# Fitting a minibinder to a VbhA antitoxin domain

The site on this target, an antitoxin VbhA domain-containing protein from Mesorhizobium, mixes greasy side chains with amides and charges across a largely helical surface. A binder has to cover the nonpolar parts without stranding polar groups away from water or a hydrogen-bonding partner. This series ranks variants of a 76-residue minibinder against that problem. All structures and effects on binding here are computed predictions, and none is measured.

Target sequence: MPIRRKAEDSGVFDATEVALLNRVFDRLKVAGQSEHERETIASRILANYMAGVVDEDELVSVSKQALGR

Starting binder: MEELMERVDAFIGELAKLYSKEQIEEVSKYIYEKVDEYVEEYANNKELSEEEKIDRIVLKVKIDAIIYIIVLFNNN

The predicted pose of the binder on its target:
């Protein structure tokens, strides 16, 4: 499968996908984080998802790393 | 512009499967505000076609909205 999501695909970010991302975020958030820090984590999760990491446990693992370059 | 709004409305329809009517009304307001911001941002761009601008705006709006929803509505 191509890693890139088709840009014209009307199914990108459907309800099932949003629910998955929500669960991943819930597992990664930390008490006392600022709104900015939470937004950064959510953005990282979404970026990894768009790069092709679609498994919930893998998303948690790769998105936990602050800068994985 | 009508194509842009149709694609945005379809995305909101997907979100409505997960969230209450009140939550969707709130996020829709945020989404349309972001649409306006990105449309203005791209207004003077002469290097992208209208269709390319729409694709980028839709993607940016979806990304912003998902982050907003996850952070704001993840209280359960």
């Amino acid at each position: 499968m191509p890693i890139r999501r088709k840009a014209e695909d009307s199914g990108v970010f459907d309800a099932t996908e949003v629910a998955l991302l929500n669960r991943v975020f819930d597992r990664l958030k930390v008490a006392g984080q600022s709104e900015h820090e939470r937004e950064t984590i959510a953005s990282r999760i979404l970026a990894n998802y768009m790069a092709g990491v679609v498994d919930e446990d893998e998303l948690v693992s790769v998105s936990k790393q602050a800068l994985g370059r | 512009m009508e194509e842009l709004m149709e694609r945005v409305d379809a995305f909101i329809g997907e979100l409505a499967k997960l969230y209450s009517k009140e939550q969707i009304e709130e996020v829709s307001k945020y989404i349309y505000e972001k649409v306006d911001e990105y449309v203005e941002e791209y207004a003077n761009n002469k290097e992208l076609s209208e269709e390319e601008k729409i694709d980028r705006i839709v993607l940016k709006v979806k990304i912003d909205a998902i982050i907003y929803i996850i952070v704001l509505f993840n209280n359960n």

In the starting model, binder helix 1 lies against target D14, A15 and V18. Binder helix 3 covers the target's nonpolar F13, L21, F25, A42, L46 and M50 and reaches its charged R38 and E39. Each round edits the working design, meaning the best binder so far, and is compared with it.

## Round 1: I70F

Once I70F is made, the predicted interaction with the target is greatly strengthened. In binder helix 3, I70 rests against target L21 and F25. The phenylalanine keeps both and also reaches target N22 and A42, although binder I63 loses its contact with target L46. The larger, flat ring probably fills the space between the target's helices more completely. I70F is carried forward.

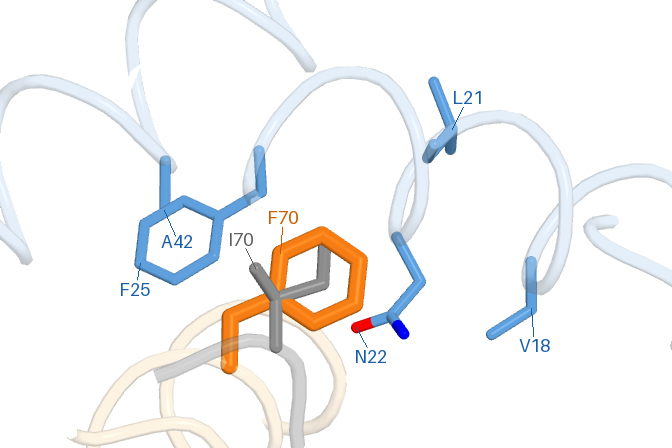
I70F beside target V18, L21, N22, F25 and A42, with the old side chain in gray, the new one in orange and target residues in blue. Only one of the repeated predictions is pictured each time, with dashes for its possible hydrogen bonds; the discussion ignores those that don't recur across predictions.

## Round 2: L18E

On the prediction, I'd call L18E a heavy loser for binding. Binder L18, in helix 1, covers target A15, V18 and A19, whereas the glutamate variant cannot be placed reliably. These small nonpolar side chains offer a carboxylate nothing in return for the water it would shed, so losing a hydrophobic partner for them is the likely cost. L18 stays.

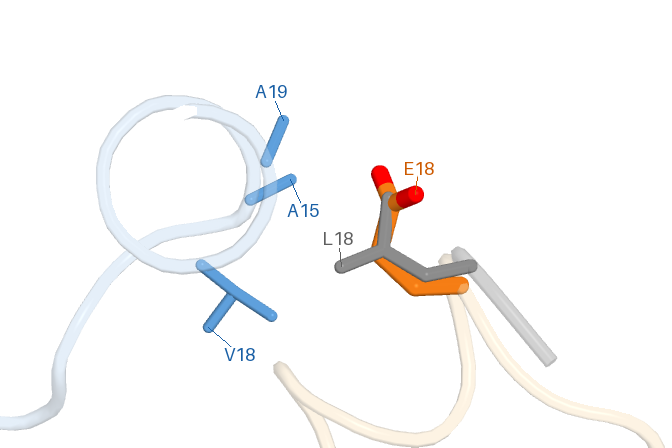
L18E with target A15, V18 and A19.

## Round 3: M1S

The modelled grip of the M1S variant on the target tightens. Neither methionine nor serine makes a lasting target contact from the binder's N-terminus, so the contacts do not explain the gain. Serine can cap the start of a helix, which is one possible reason. M1S joins I70F in the working design.

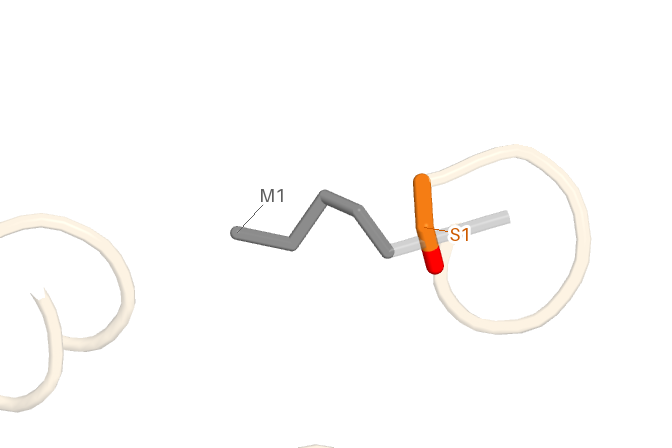
M1S, with no target residue near enough to draw.

## Round 4: Y19I

The binder with Y19I is expected to bind far less avidly than the working design. Y19 sits in the binder loop after helix 1 and only grazes target V18 and N22. With isoleucine, no dependable bound arrangement emerges. Such light contacts hardly account for the loss, and I suspect that the tyrosine helps hold the binder's own shape. Y19 is retained.

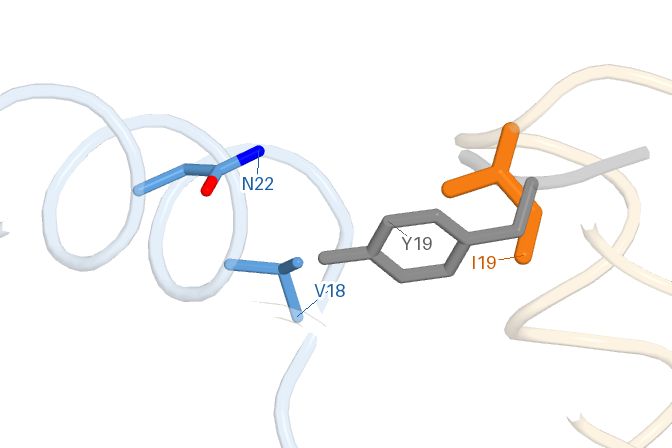
Y19I near target V18 and N22.

## Round 5: E14P

Once E14P is made, the computed interaction is badly undermined. In binder helix 1, E14 lies against target D14 and hydrogen-bonds to the backbone of target A15. Proline merely brushes A15, and binder K17 loses its contact with that residue, while binder F11 settles against target F13. The missing hydrogen bond probably matters, and proline may also distort the helix because it has no backbone NH. The edit is dropped.

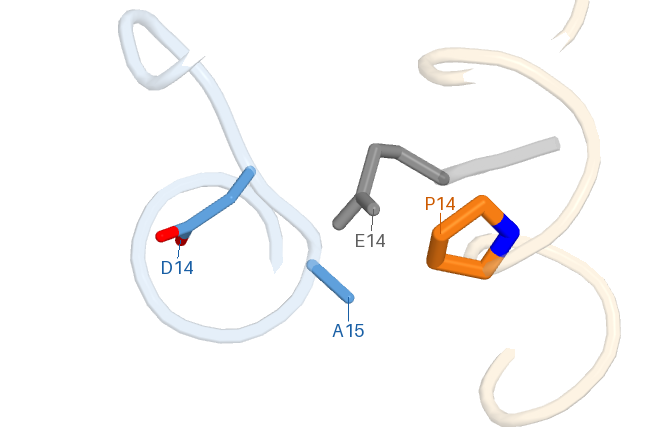
E14P with target D14 and A15.

## Round 6: F11V

I'd call F11V a predicted loser by a wide margin. Binder F11, in helix 1, makes only glancing contact with target F13, yet the valine variant has no convincing placement. That contact alone says little about why. The phenyl ring may fit a space that supports the binding face, which a short, branched side chain would fill poorly. F11 stays.

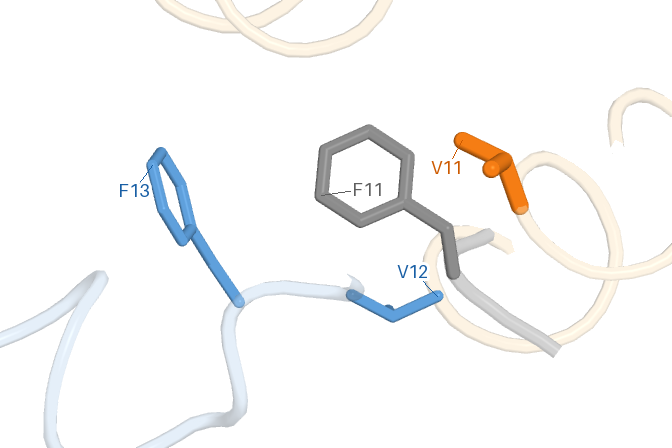
F11V beside target V12 and F13.

## Round 7: Y19A

The predicted grip of the Y19A variant loosens sharply. Alanine cuts the binder's loop residue back to a methyl group, removing the ring that skims target V18 and N22, and the modelled complex becomes uncertain. Since the bulkier isoleucine also fares poorly, I infer that nonpolar character alone cannot replace this tyrosine. The working design is unchanged.

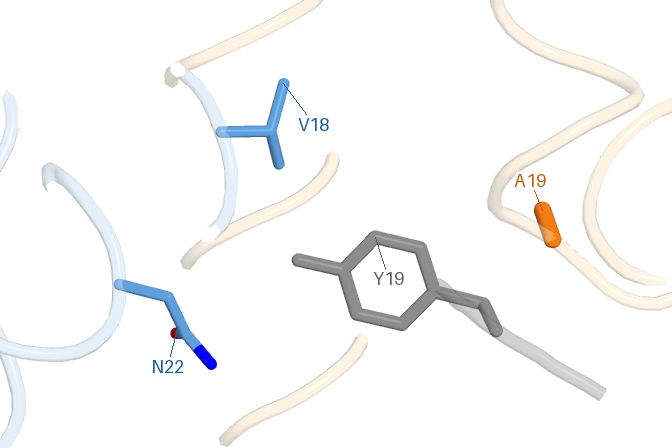
Y19A with target V18 and N22.

## Round 8: Y19K

By the model, the binder with Y19K should bind much less avidly than the working design. Lysine offers length and a polar tip in place of the tyrosine near target V18 and N22, but yields no trustworthy pose. Isoleucine, alanine and lysine all lack the rigid phenol group, which suggests that its shape or its hydroxyl matters to this loop. Y19 is kept.

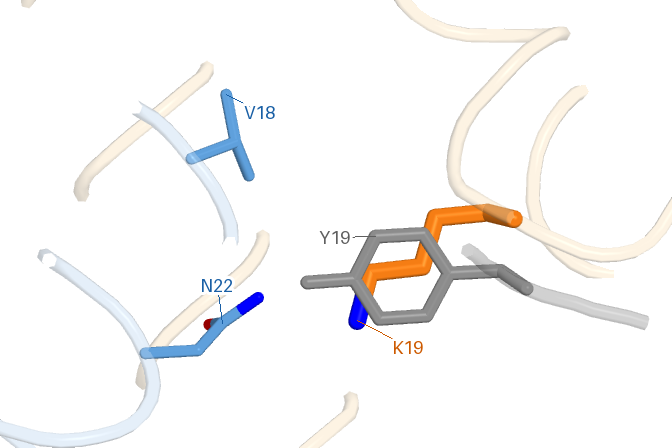
Y19K alongside target V18 and N22.

## Round 9: N75V

Once N75V is made, the predicted interaction is preserved at about the level of the working design. The position lies in the binder's C-terminal tail, where neither asparagine nor valine holds a stable target contact. That fits its apparent indifference to swapping an amide for a hydrocarbon. The edit is not carried forward.

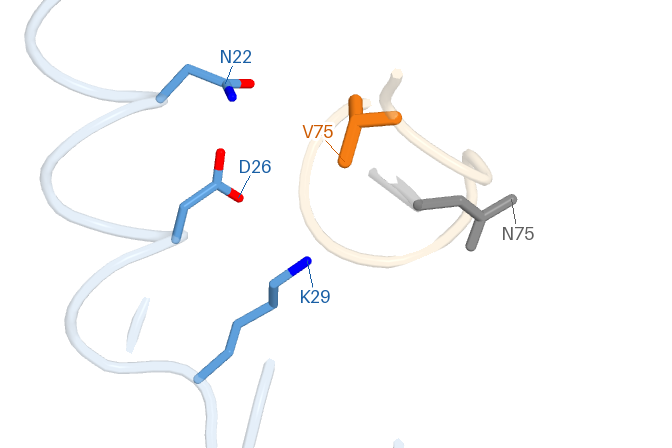
N75V near target N22, D26 and K29, with the old binder laid onto the new pose.

## Round 10: N74L

I'd call N74L a major loser for computed binding. Just past helix 3, binder N74 hydrogen-bonds to target N22 and also makes a backbone hydrogen bond with target K29. Leucine lies against target F25, K29 and R38, but both bonds are gone. The added packing apparently cannot repay the loss of these directional polar interactions. N74 stays.

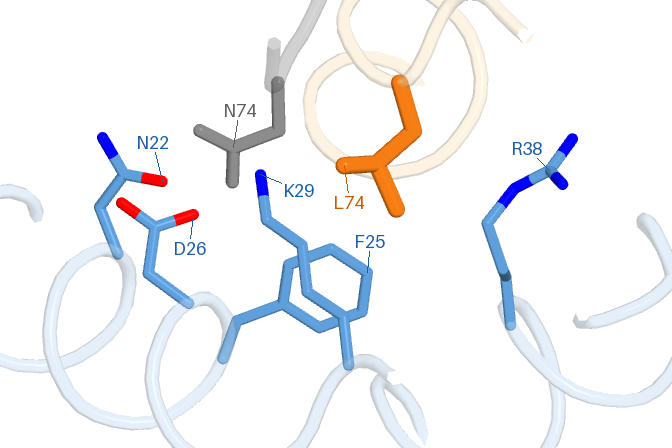
N74L among target N22, F25, D26, K29 and R38.

## Round 11: V71E

The V71E variant's grip is predicted to loosen greatly. Binder V71, in helix 3, nestles against target E35, R38 and E39, and the glutamate variant finds no reliable position. Although those neighbors are charged, valine probably uses the hydrocarbon stretches of their side chains. A polar group would suit that surface poorly, and repulsion from the target glutamates may add to the cost. V71 is retained.

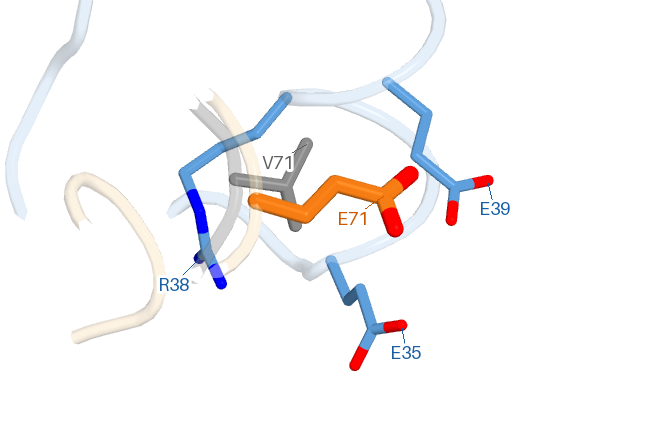
V71E with target E35, R38 and E39, the variant laid onto the earlier design's pose.

## Round 12: E14Y

The binder with E14Y is predicted to hold the target far less avidly than the working design. Tyrosine replaces the glutamate that meets target D14 and bonds to the backbone of target A15, and the bound geometry is left unresolved. Tyrosine fits a helix more easily than proline does, so the two results together point toward the lost carboxylate as a shared cause. E14 stays.

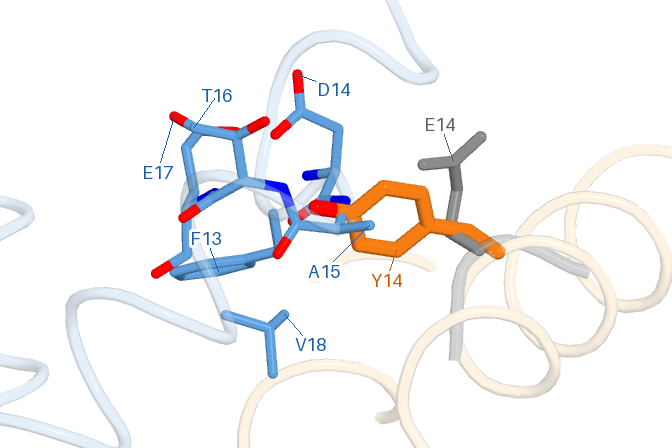
E14Y near target F13 through V18, with the variant laid onto the earlier design's pose.

## Round 13: V71T

Once V71T is made, the modelled interaction is severely undermined. Threonine nearly matches the shape of the valine lying against target E35, R38 and E39, with a hydroxyl in place of one methyl, yet no credible complex results. Charge repulsion therefore cannot explain both edits at this position. A need for a fully nonpolar side chain would, and V71 is kept.

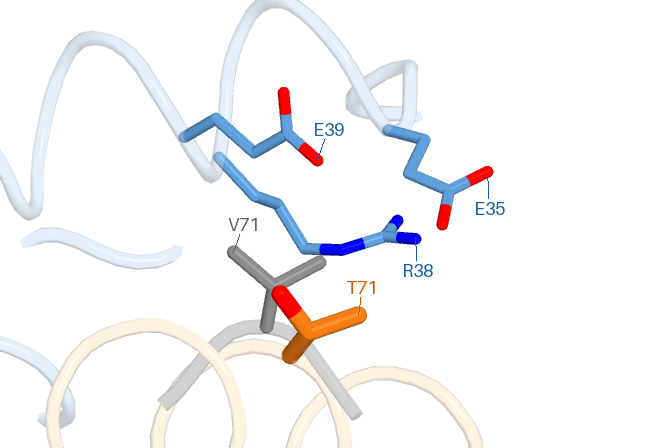
V71T beside target E35, R38 and E39.

## Round 14: F11Y

Going by the prediction, I'd call F11Y a big loser for binding. The edit adds only a hydroxyl to the binder ring that skirts target F13, but the variant cannot be positioned with any certainty. Taken with F11V, this suggests a snug, nonpolar environment that accepts neither a smaller side chain nor a polar extension. The edit is set aside.

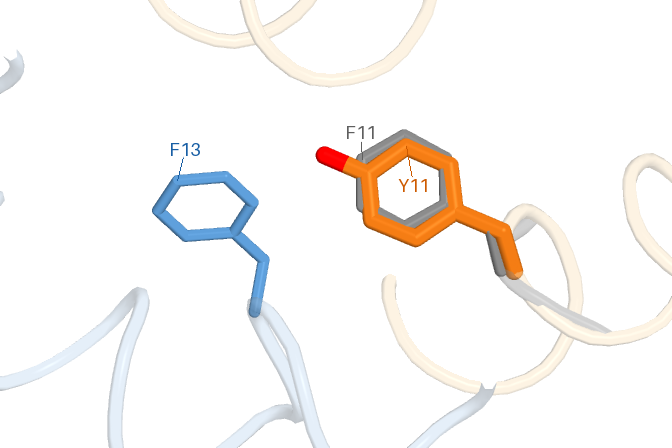
F11Y near target F13, with the variant laid onto the earlier design's pose.

## Round 15: L18G

The computed grip of the L18G variant loosens drastically. Glycine removes the side chain covering target A15, V18 and A19, and the model gives no firm placement. As with L18E, the patch would lose its hydrophobic partner, this time without any added charge. Glycine's flexibility may also fray binder helix 1. L18 remains.

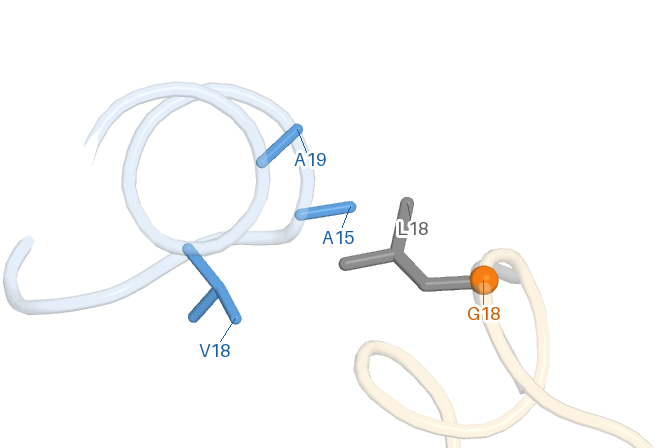
L18G with target A15, V18 and A19, the variant laid onto the earlier design's pose.

## Round 16: V58Y

The binder with V58Y is expected to bind much less avidly than the working design. V58, in binder helix 3, has no persistent target contact, and the tyrosine variant has no well-defined pose, so the contacts offer no explanation. A large ring might crowd the binder's own fold or the nearby target loop. V58 stays.

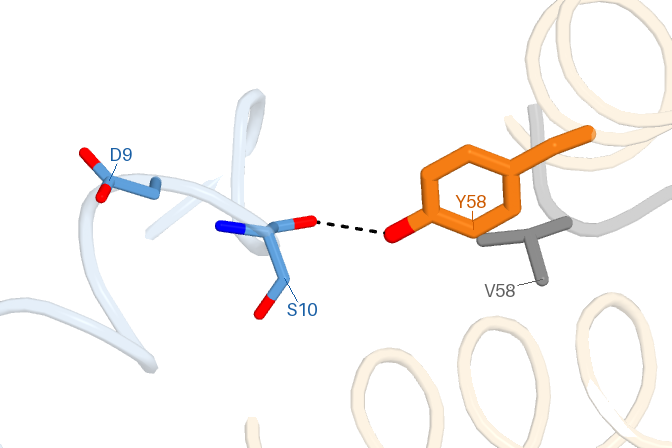
V58Y near target D9 and S10.

## Round 17: N45D

Once N45D is made, the predicted interaction stays much as it is in the working design. Neither the amide nor the similarly sized carboxylate engages the target steadily from this binder loop, so the added charge is probably too remote to matter. The edit is not carried forward.

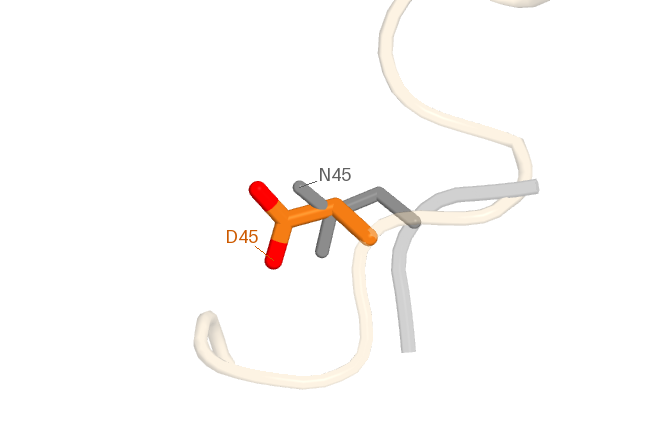
N45D, with no target residue close enough to show.

## What the target wants from a binder

The best design overall carries I70F and M1S. Its predicted binding is far better than that of the start, and its interface is modelled with confidence.

Final binder: SEELMERVDAFIGELAKLYSKEQIEEVSKYIYEKVDEYVEEYANNKELSEEEKIDRIVLKVKIDAIIYIFVLFNNN

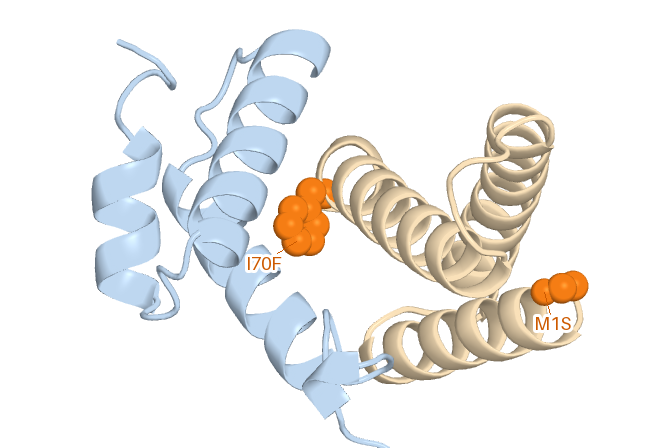
The whole final complex, with the target in pale blue, the binder in pale orange and the side chains changed by M1S and I70F as orange spheres.

The predictions favor a nonpolar face on binder helix 3, with phenylalanine over isoleucine at position 70 against target L21, N22, F25 and A42. Next to it, position 71 does best with valine despite its charged neighbors. Binder L59, I63, I66 and I67 extend this face over target F13, L46 and M50, and binder K62 hydrogen-bonds to the backbone of target V12, though no edit tests these positions. On helix 1, the predictions favor leucine at position 18 to cover target A15, V18 and A19.

Flanking that packing, they favor hydrogen-bonding side chains: binder E14 for the backbone of target A15, and binder N74 for target N22. They also favor keeping binder F11, Y19 and V58, and serine at position 1, although these touch the target little or not at all. The binder's N45D and N75V edits make little predicted difference.

The changes to avoid in the binder, by these predictions, are adding polarity at 71, charging or removing the side chain at 18, giving up the hydrogen bonds at 14 or 74, altering the aromatic residues at 11 or 19, and placing a bulky ring at 58.